Interviewer: The target is the alkaline shock family protein YloU from Actinomycetes, possibly just one domain of it.

Target sequence: MTSAATELAGVTARPEATELPGATTIDERVVRRIAARAATEVAGVEPDVRVRAEVVGTGATLHVRLPVRYPSPVARVTDACRAHLIARTEALTGLTVPRVDIEVSAMVPEPPERRVR

Starting antibody, numbered sequentially along each chain: VH: DVQLQESGPSLVKPSQTLSLTCSVTGDSISSGIWSWIRKFPGNRLEYMGYVNLFGLTNYNPSLKSRISITRDTSKNQYYLDLNSVTTEDTATYYCANQVYGYWGQGTLVTVSA VL: DIVLTQSPATLSVTPGNSVSLSCRASQSVEYMLHWYQQKSHESPRLLIKYATLRASGIPSRFRGRGRGTRFRLSINSVETEDFGMYFCQQRFSDVQTFGGGTKLEIK

The two are predicted to dock like this:
Amino acid sequence: MTSAATELAGVTARPEATELPGATTIDERVVRRIAARAATEVAGVEPDVRVRAEVVGTGATLHVRLPVRYPSPVARVTDACRAHLIARTEALTGLTVPRVDIEVSAMVPEPPERRVR
Amino acid sequence: DVQLQESGPSLVKPSQTLSLTCSVTGDSISSGIWSWIRKFPGNRLEYMGYVNLFGLTNYNPSLKSRISITRDTSKNQYYLDLNSVTTEDTATYYCANQVYGYWGQGTLVTVSA
Amino acid sequence: DIVLTQSPATLSVTPGNSVSLSCRASQSVEYMLHWYQQKSHESPRLLIKYATLRASGIPSRFRGRGRGTRFRLSINSVETEDFGMYFCQQRFSDVQTFGGGTKLEIK
């Protein structure tokens, strides 16, 4: 049986409430995967999002290299992405996300419309 | 629709353990975070703690020596145990998924001799 | 702990008029500020999440703004169903905290 919860739990699954601090924290690689996937859900974000995550205690800082579709409004896309990453990360992990640093890595033009049939 | 419902005693004596159950329908407690929050007389709200999708907990440090949050995913329930209560623990207790805004109706627990 | 100070403590308004409620944090909480409404004998109702995003089903007359330490909840054209208590909450720090509330009452 494989599921997102099972895959994530295999890294940090522990008995409730009694683990040492740090030993029960969520793996930064899991946070990175969650955030990168969440970023692709935002309108105007192109594939190939790269994320670094730093987890300290119950907080996470995200550093995002974000390819944006031209001619999307960059500020609107990055604001939407920041909000979505914060919400998604908290929803899945319980970590607060006090800082999201977004760097626009590319402005990707929409390719010309191709003939369909 | 997601529903949460608190259950447990409405009266607890000082020094005993307050134990509450949150029953969840319409969603699985195996995903997301599930919290306990209480409201004191005078409208002060206090975060108590949560359990996340991995079964890991976070507790308000003011309660950390007295609180335990556990879950039973087969029953889709999670639990609050608060040890060594005093009259200052008299409050309305809520279970909640705060991120999605799902709250139980609340249960008043009075601590008195 | 991060202290959230809500003002005013009570706000009297005639239905149809607009109001603005304040929440000030003792230190920056970035966007991690949420607003709830609570009517008598009801559970808190999530209105605004992450400072500016309306929760599902929340009417557009509710609008949140702010970042860092200063936040406001605006209610455009208050309706009779809007009277009750309003709380802000931060989930920025390890210890989540709530404001003391603003009571919105009919003038």

Designer: All structures and changes in binding here are predictions, not measurements.

Interviewer: What happens with VH L53I and VL D94Q together?

Designer: VH Leu53 rests against target Leu92 and Thr93, while VL Asp94 grazes target Thr58. Predicted binding is improved, making this the running best. The pose shifts: Gln94 meets Thr58 more fully, and VH Ile53 and Ile33 form backbone hydrogen bonds with target Leu92 and Ala91, respectively. A closer fit may explain the gain, but neither mutation can be credited alone.

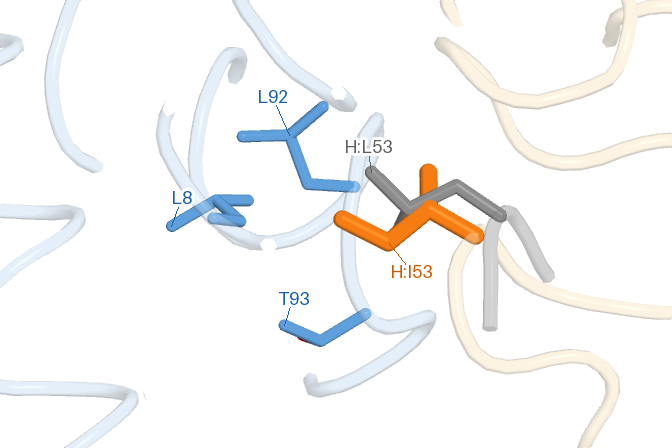
VH L53I near target Leu8, Leu92 and Thr93, with the old side chain gray, the new one orange and target residues blue. Here and below, any dashes link polar atoms that lie close in one sampled model; the text counts only contacts that most of the models share.

Interviewer: And VL F92Y, in CDR-L3?

Designer: Phe92 lies against target Pro98 and makes a backbone hydrogen bond to Thr96. Predicted binding is unchanged. Tyrosine keeps both contacts, and its hydroxyl seems to add nothing.

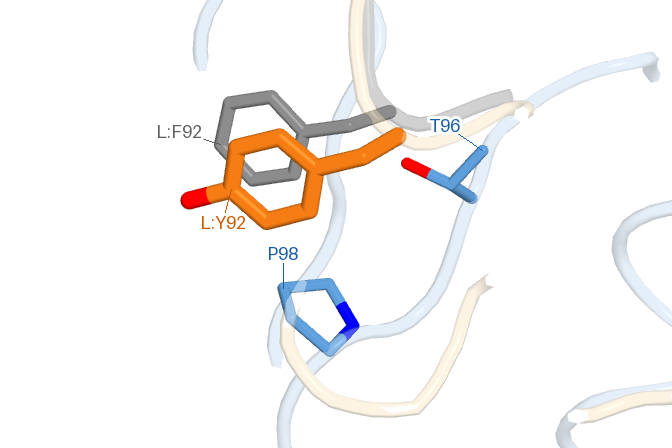
VL F92Y with target Thr96 and Pro98.

Interviewer: What about VH S31Y, in CDR-H1?

Designer: Ser31 only brushes target Leu92. This variant is predicted to bind worse. Tyrosine finds no lasting partner and the pose moves, costing VH Ile33 its packing on Ala91 and VH Ile53 its hydrogen bond to Leu92. The ring may be too bulky.

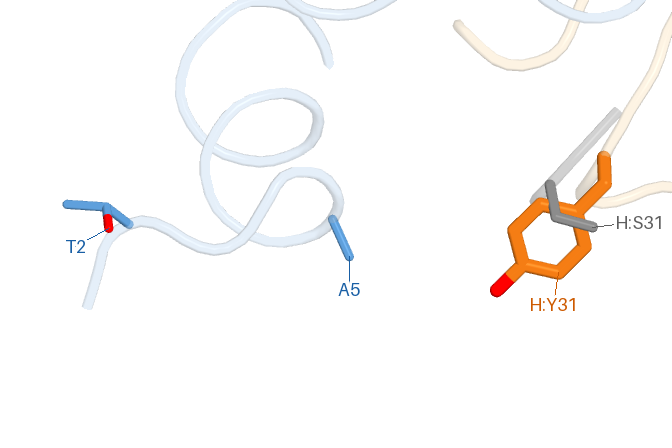
VH S31Y near target Thr2 and Ala5.

Interviewer: How do VL M32N and Q94N fare as a pair?

Designer: Met32 lies across target Ile86, Thr96, Val97 and Pro98, and Gln94 contacts Thr58. Predicted binding is reduced. Asn94 still reaches Thr58, but Asn32 only skims target Glu90 and Thr96. A short polar side chain probably covers this largely hydrophobic patch poorly, though the two effects aren't separated.

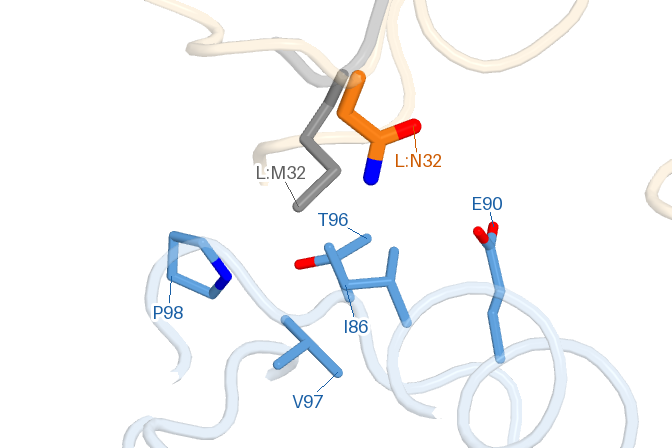
VL M32N with target Ile86, Glu90 and Thr96 to Pro98.

Interviewer: What does VH Y100S do in CDR-H3?

Designer: Tyr100 hydrogen-bonds to target Arg88 and leans on Ala91. The mutation leaves predicted binding unchanged. Serine holds neither contact, so they seem dispensable.

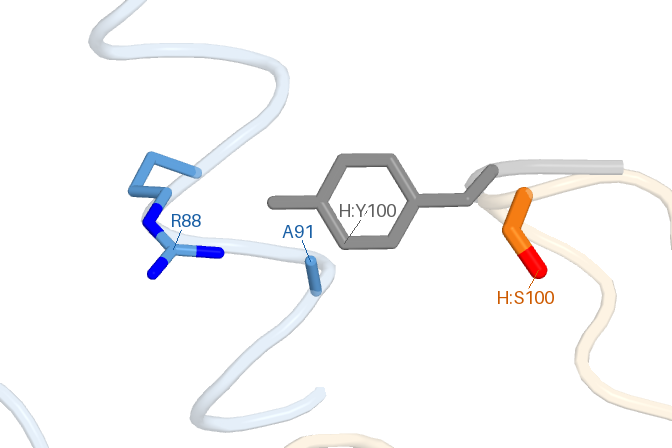
VH Y100S with target Arg88 and Ala91.

Interviewer: And VH S31W?

Designer: It replaces the serine that grazes target Leu92, and is expected to reduce affinity. Tryptophan reaches target Ala4, Ala5 and Leu8, but the same VH Ile33 and Ile53 contacts vanish as with tyrosine. A large ring here seems to unsettle its neighbors.

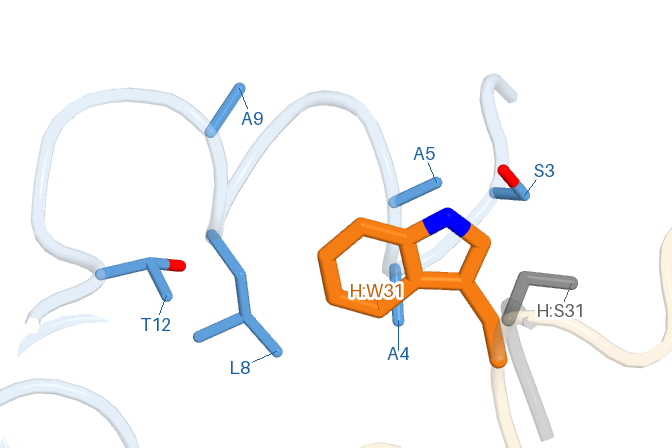
VH S31W near target Ala4, Ala5 and Leu8, with the old binder laid onto the new pose.

Interviewer: What comes of VH S28D with VL R91W?

Designer: VH Ser28 has no stable target contact, whereas VL Arg91 forms a salt bridge with target Glu90. The pair is predicted to impair binding severely, and no reliable pose emerges. Trading that charge partner for a bulky ring is the likelier cause, but Asp28 may contribute.

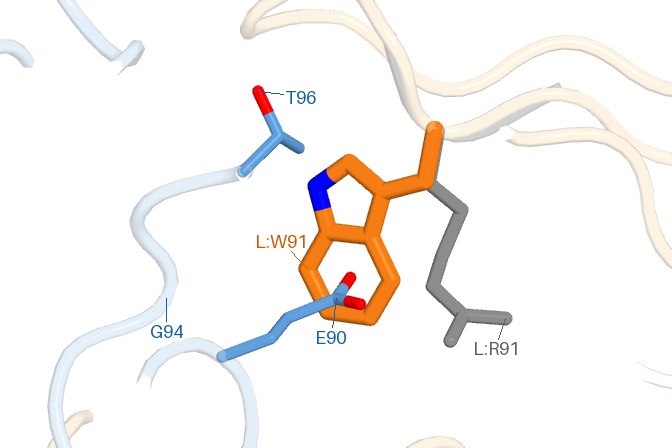
VL R91W near target Glu90, Gly94 and Thr96, with the variant laid onto the earlier pose.

Interviewer: How about VL Y31F, in CDR-L1?

Designer: Tyr31 contacts target Ile86 and Pro98 and hydrogen-bonds to the backbone of Val97 and Pro98. Predicted binding stays about the same. Phenylalanine keeps the packing without the hydrogen bonds, suggesting the hydroxyl matters little.

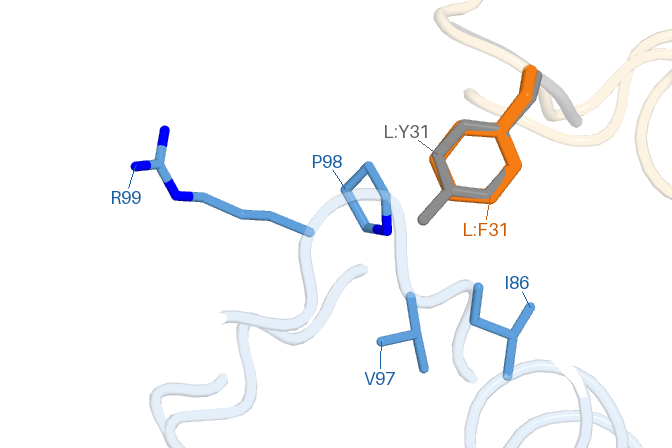
VL Y31F with target Ile86, Val97, Pro98 and Arg99.

Interviewer: And VH I53W, in CDR-H2?

Designer: Ile53 sits against target Leu92, their backbones hydrogen-bonded. The variant is predicted to bind far worse, with no trustworthy pose. Tryptophan probably cannot fit where the chains approach so closely.

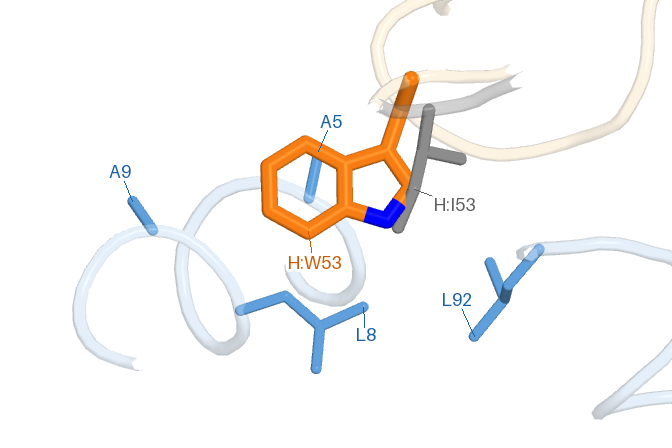
VH I53W near target Ala5, Leu8, Ala9 and Leu92, with the variant laid onto the earlier pose.

Interviewer: What follows from VH V99Y?

Designer: Val99 touches target Glu90 and Ala91. Predicted binding is essentially unchanged. Tyrosine covers the same residues, although the backbone hydrogen bonds from VH Ile33 and Ile53 disappear. Losing those bonds therefore need not be costly.

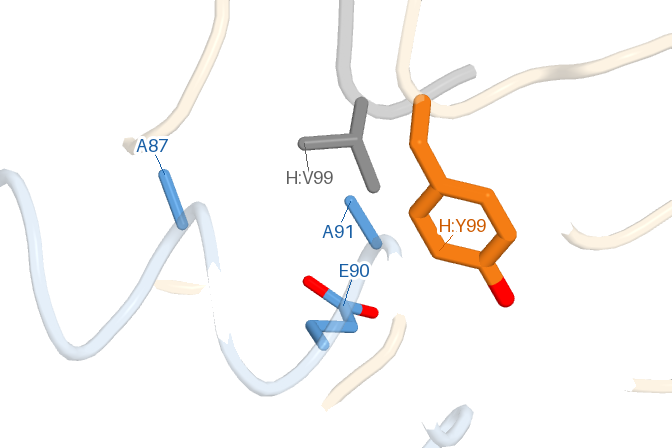
VH V99Y with target Ala87, Glu90 and Ala91.

Interviewer: What about VH Y100D?

Designer: This removes the tyrosine contacting target Arg88 and Ala91. Predicted binding is greatly reduced, and the pose becomes uncertain. Serine is tolerated, so losing the ring is an unlikely explanation. Despite nearby Arg88, a negative charge may be costly to bury or repelled by target Glu90.

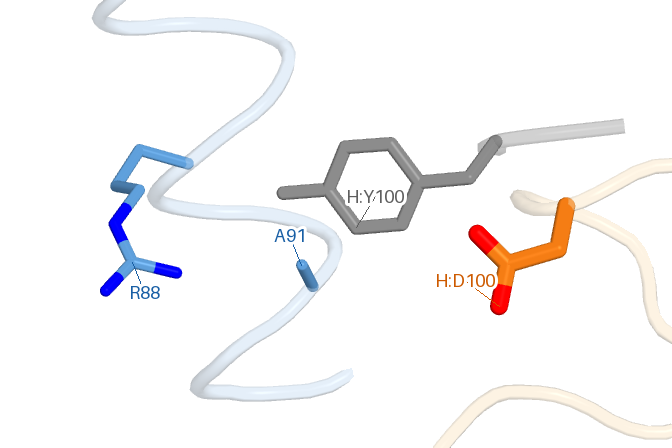
VH Y100D with target Arg88 and Ala91.

Interviewer: And VH S31D?

Designer: Ser31, again, has just a glancing contact with target Leu92. There is no appreciable change in predicted binding. Aspartate brushes target Thr6, and VH Ile33 loses its packing on Ala91. Small side chains appear to fit here better than rings.

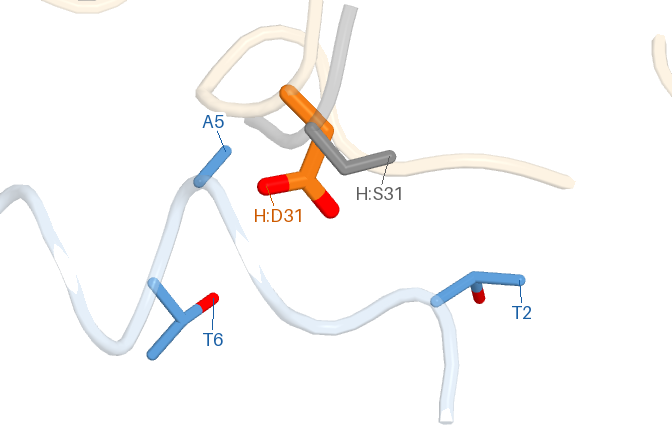
VH S31D near target Thr2, Ala5 and Thr6.

Interviewer: What does VH Y59H do?

Designer: Tyr59, in CDR-H2, lightly touches target Gly22. Histidine is predicted to impair binding. It makes no consistent contact, and VH Ile33, Ile53 and Tyr100 each lose an interaction. The tyrosine may support the binding surface indirectly.

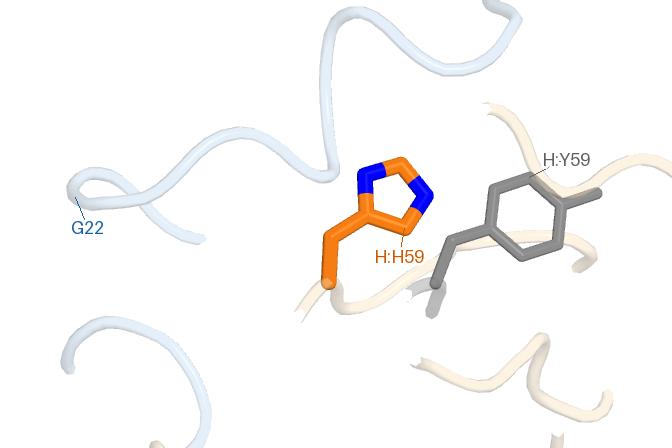
VH Y59H with target Gly22.

Interviewer: How does VL Y31R fare?

Designer: It replaces the tyrosine that contacts target Ile86 and Pro98 and bonds to the backbone there. The mutation is expected to enhance affinity and joins the running best. Arg31 lies near target Arg82, a like charge, while VH Leu56 gains contact with target Ala17 and VH Ile33 loses packing on Ala91. These contacts don't explain the gain.

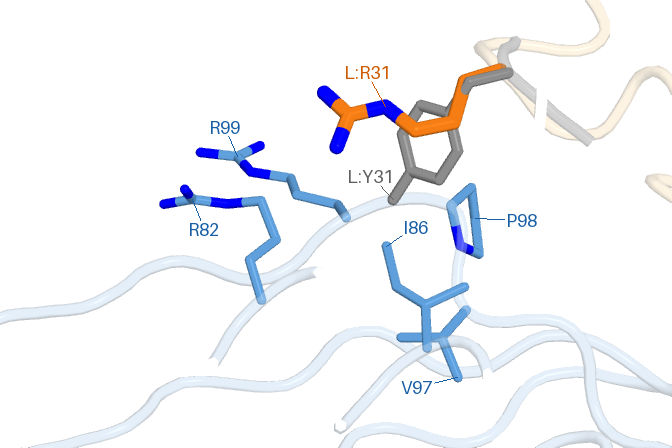
VL Y31R with target Arg82, Ile86 and Val97 to Arg99.

Interviewer: And VH I53R?

Designer: Ile53 now touches target Ala5 as well as Leu92, keeping its backbone bond. Arginine is expected to reduce affinity sharply, and yields no dependable pose. Together with tryptophan, this suggests a snug hydrophobic site that excludes large side chains.

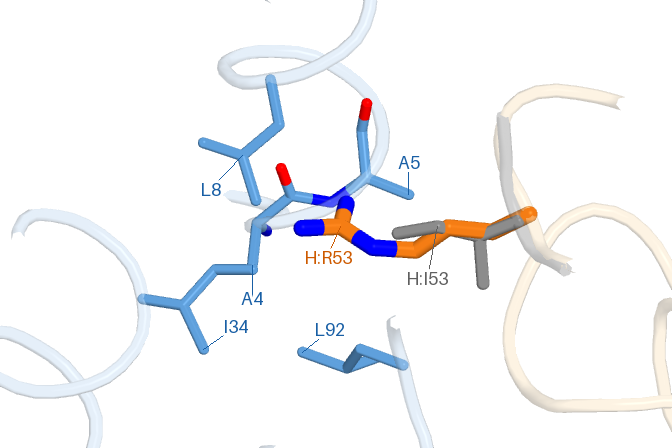
VH I53R near target Ala5, Leu8, Ile34 and Leu92, with the variant laid onto the earlier pose.

Interviewer: What about VH Y50S?

Designer: Tyr50 lies against target Gly94 and hydrogen-bonds to its backbone. Predicted binding is reduced. Serine loses both interactions, and several contacts elsewhere go too. Glycine leaves its backbone accessible, but serine is probably too short to reach it.

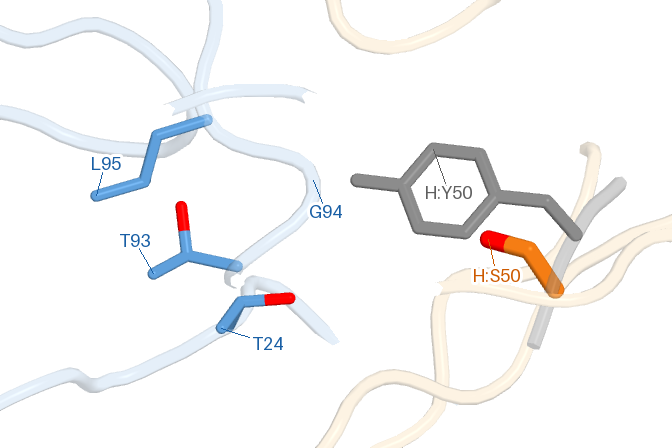
VH Y50S with target Thr24, Thr93, Gly94 and Leu95.

Interviewer: And VH Y50T combined with VH Y59H?

Designer: Tyr50 engages target Gly94, and Tyr59 now rests on Gly22. This variant is predicted to bind much worse. Thr50 has no lasting contact, His59 only grazes Gly22, and VL Met32 loses target Pro98. Both mutations plausibly contribute, since Y59H and shortening position 50 are each unfavorable separately.

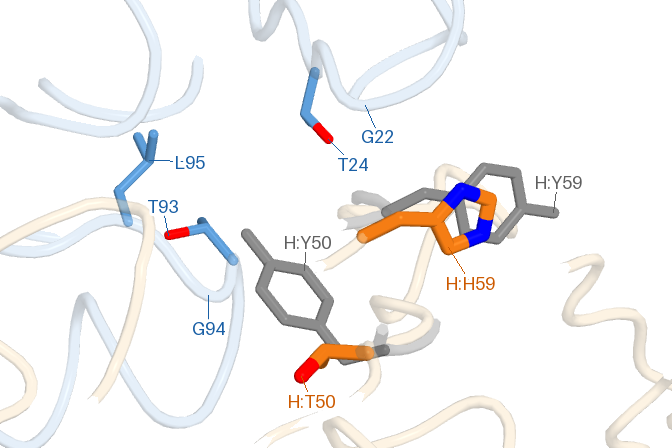
VH Y50T and Y59H with target Gly22, Thr24 and Thr93 to Leu95.

Interviewer: What happens with VH I33L, in CDR-H1?

Designer: Ile33 contacts target Thr93 and Gly94 and shares a backbone hydrogen bond with Ala91. Predicted binding is improved, and this becomes the running best. Leucine keeps the bond and the Gly94 contact but packs against Ala91 instead of Thr93. Branching farther from the backbone may suit this helix end, even though VH Leu56 and VL Gln94 each lose an interaction.

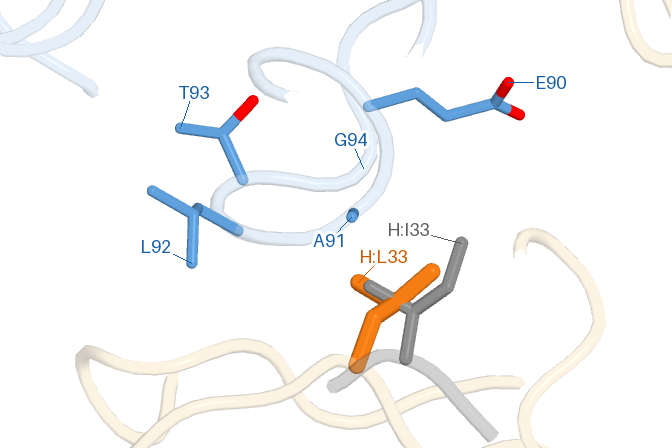
VH I33L with target Glu90 to Gly94.

Interviewer: Which design is best overall?

Designer: The one carrying VH I33L and L53I with VL Y31R and D94Q. It is predicted to bind far better than the start, with moderate confidence in the modelled interface.

Its sequences: VH: DVQLQESGPSLVKPSQTLSLTCSVTGDSISSGLWSWIRKFPGNRLEYMGYVNIFGLTNYNPSLKSRISITRDTSKNQYYLDLNSVTTEDTATYYCANQVYGYWGQGTLVTVSA VL: DIVLTQSPATLSVTPGNSVSLSCRASQSVERMLHWYQQKSHESPRLLIKYATLRASGIPSRFRGRGRGTRFRLSINSVETEDFGMYFCQQRFSQVQTFGGGTKLEIK

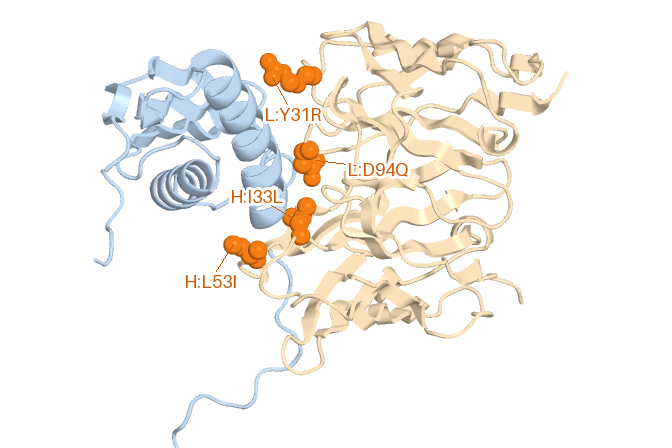
The whole final complex, with the target pale blue, the binder pale orange and side chains that differ from the start as orange spheres.

Interviewer: So what does this target want from a binder?

Designer: The predictions favor gripping the target helix from Ile86 to Thr93 and the following loop through Pro98. That means medium aliphatic side chains at VH 33 and 53 against Ala91 and Leu92, tyrosine at VH 50 to reach Gly94, and tyrosine kept at VH 59. Paired mutations suggest, less firmly, keeping hydrophobic VL Met32 by Val97 and Pro98, and VL Arg91 opposite Glu90.

Arginine is favored at VL 31 for unclear reasons, and the best design has glutamine at VL 94 by target Thr58. Tyrosine is tolerated at VL 92 and VH 99, as is serine at VH 100. The predictions argue against large rings at VH 31, tryptophan or arginine at VH 53, short side chains at VH 50 and aspartate at VH 100.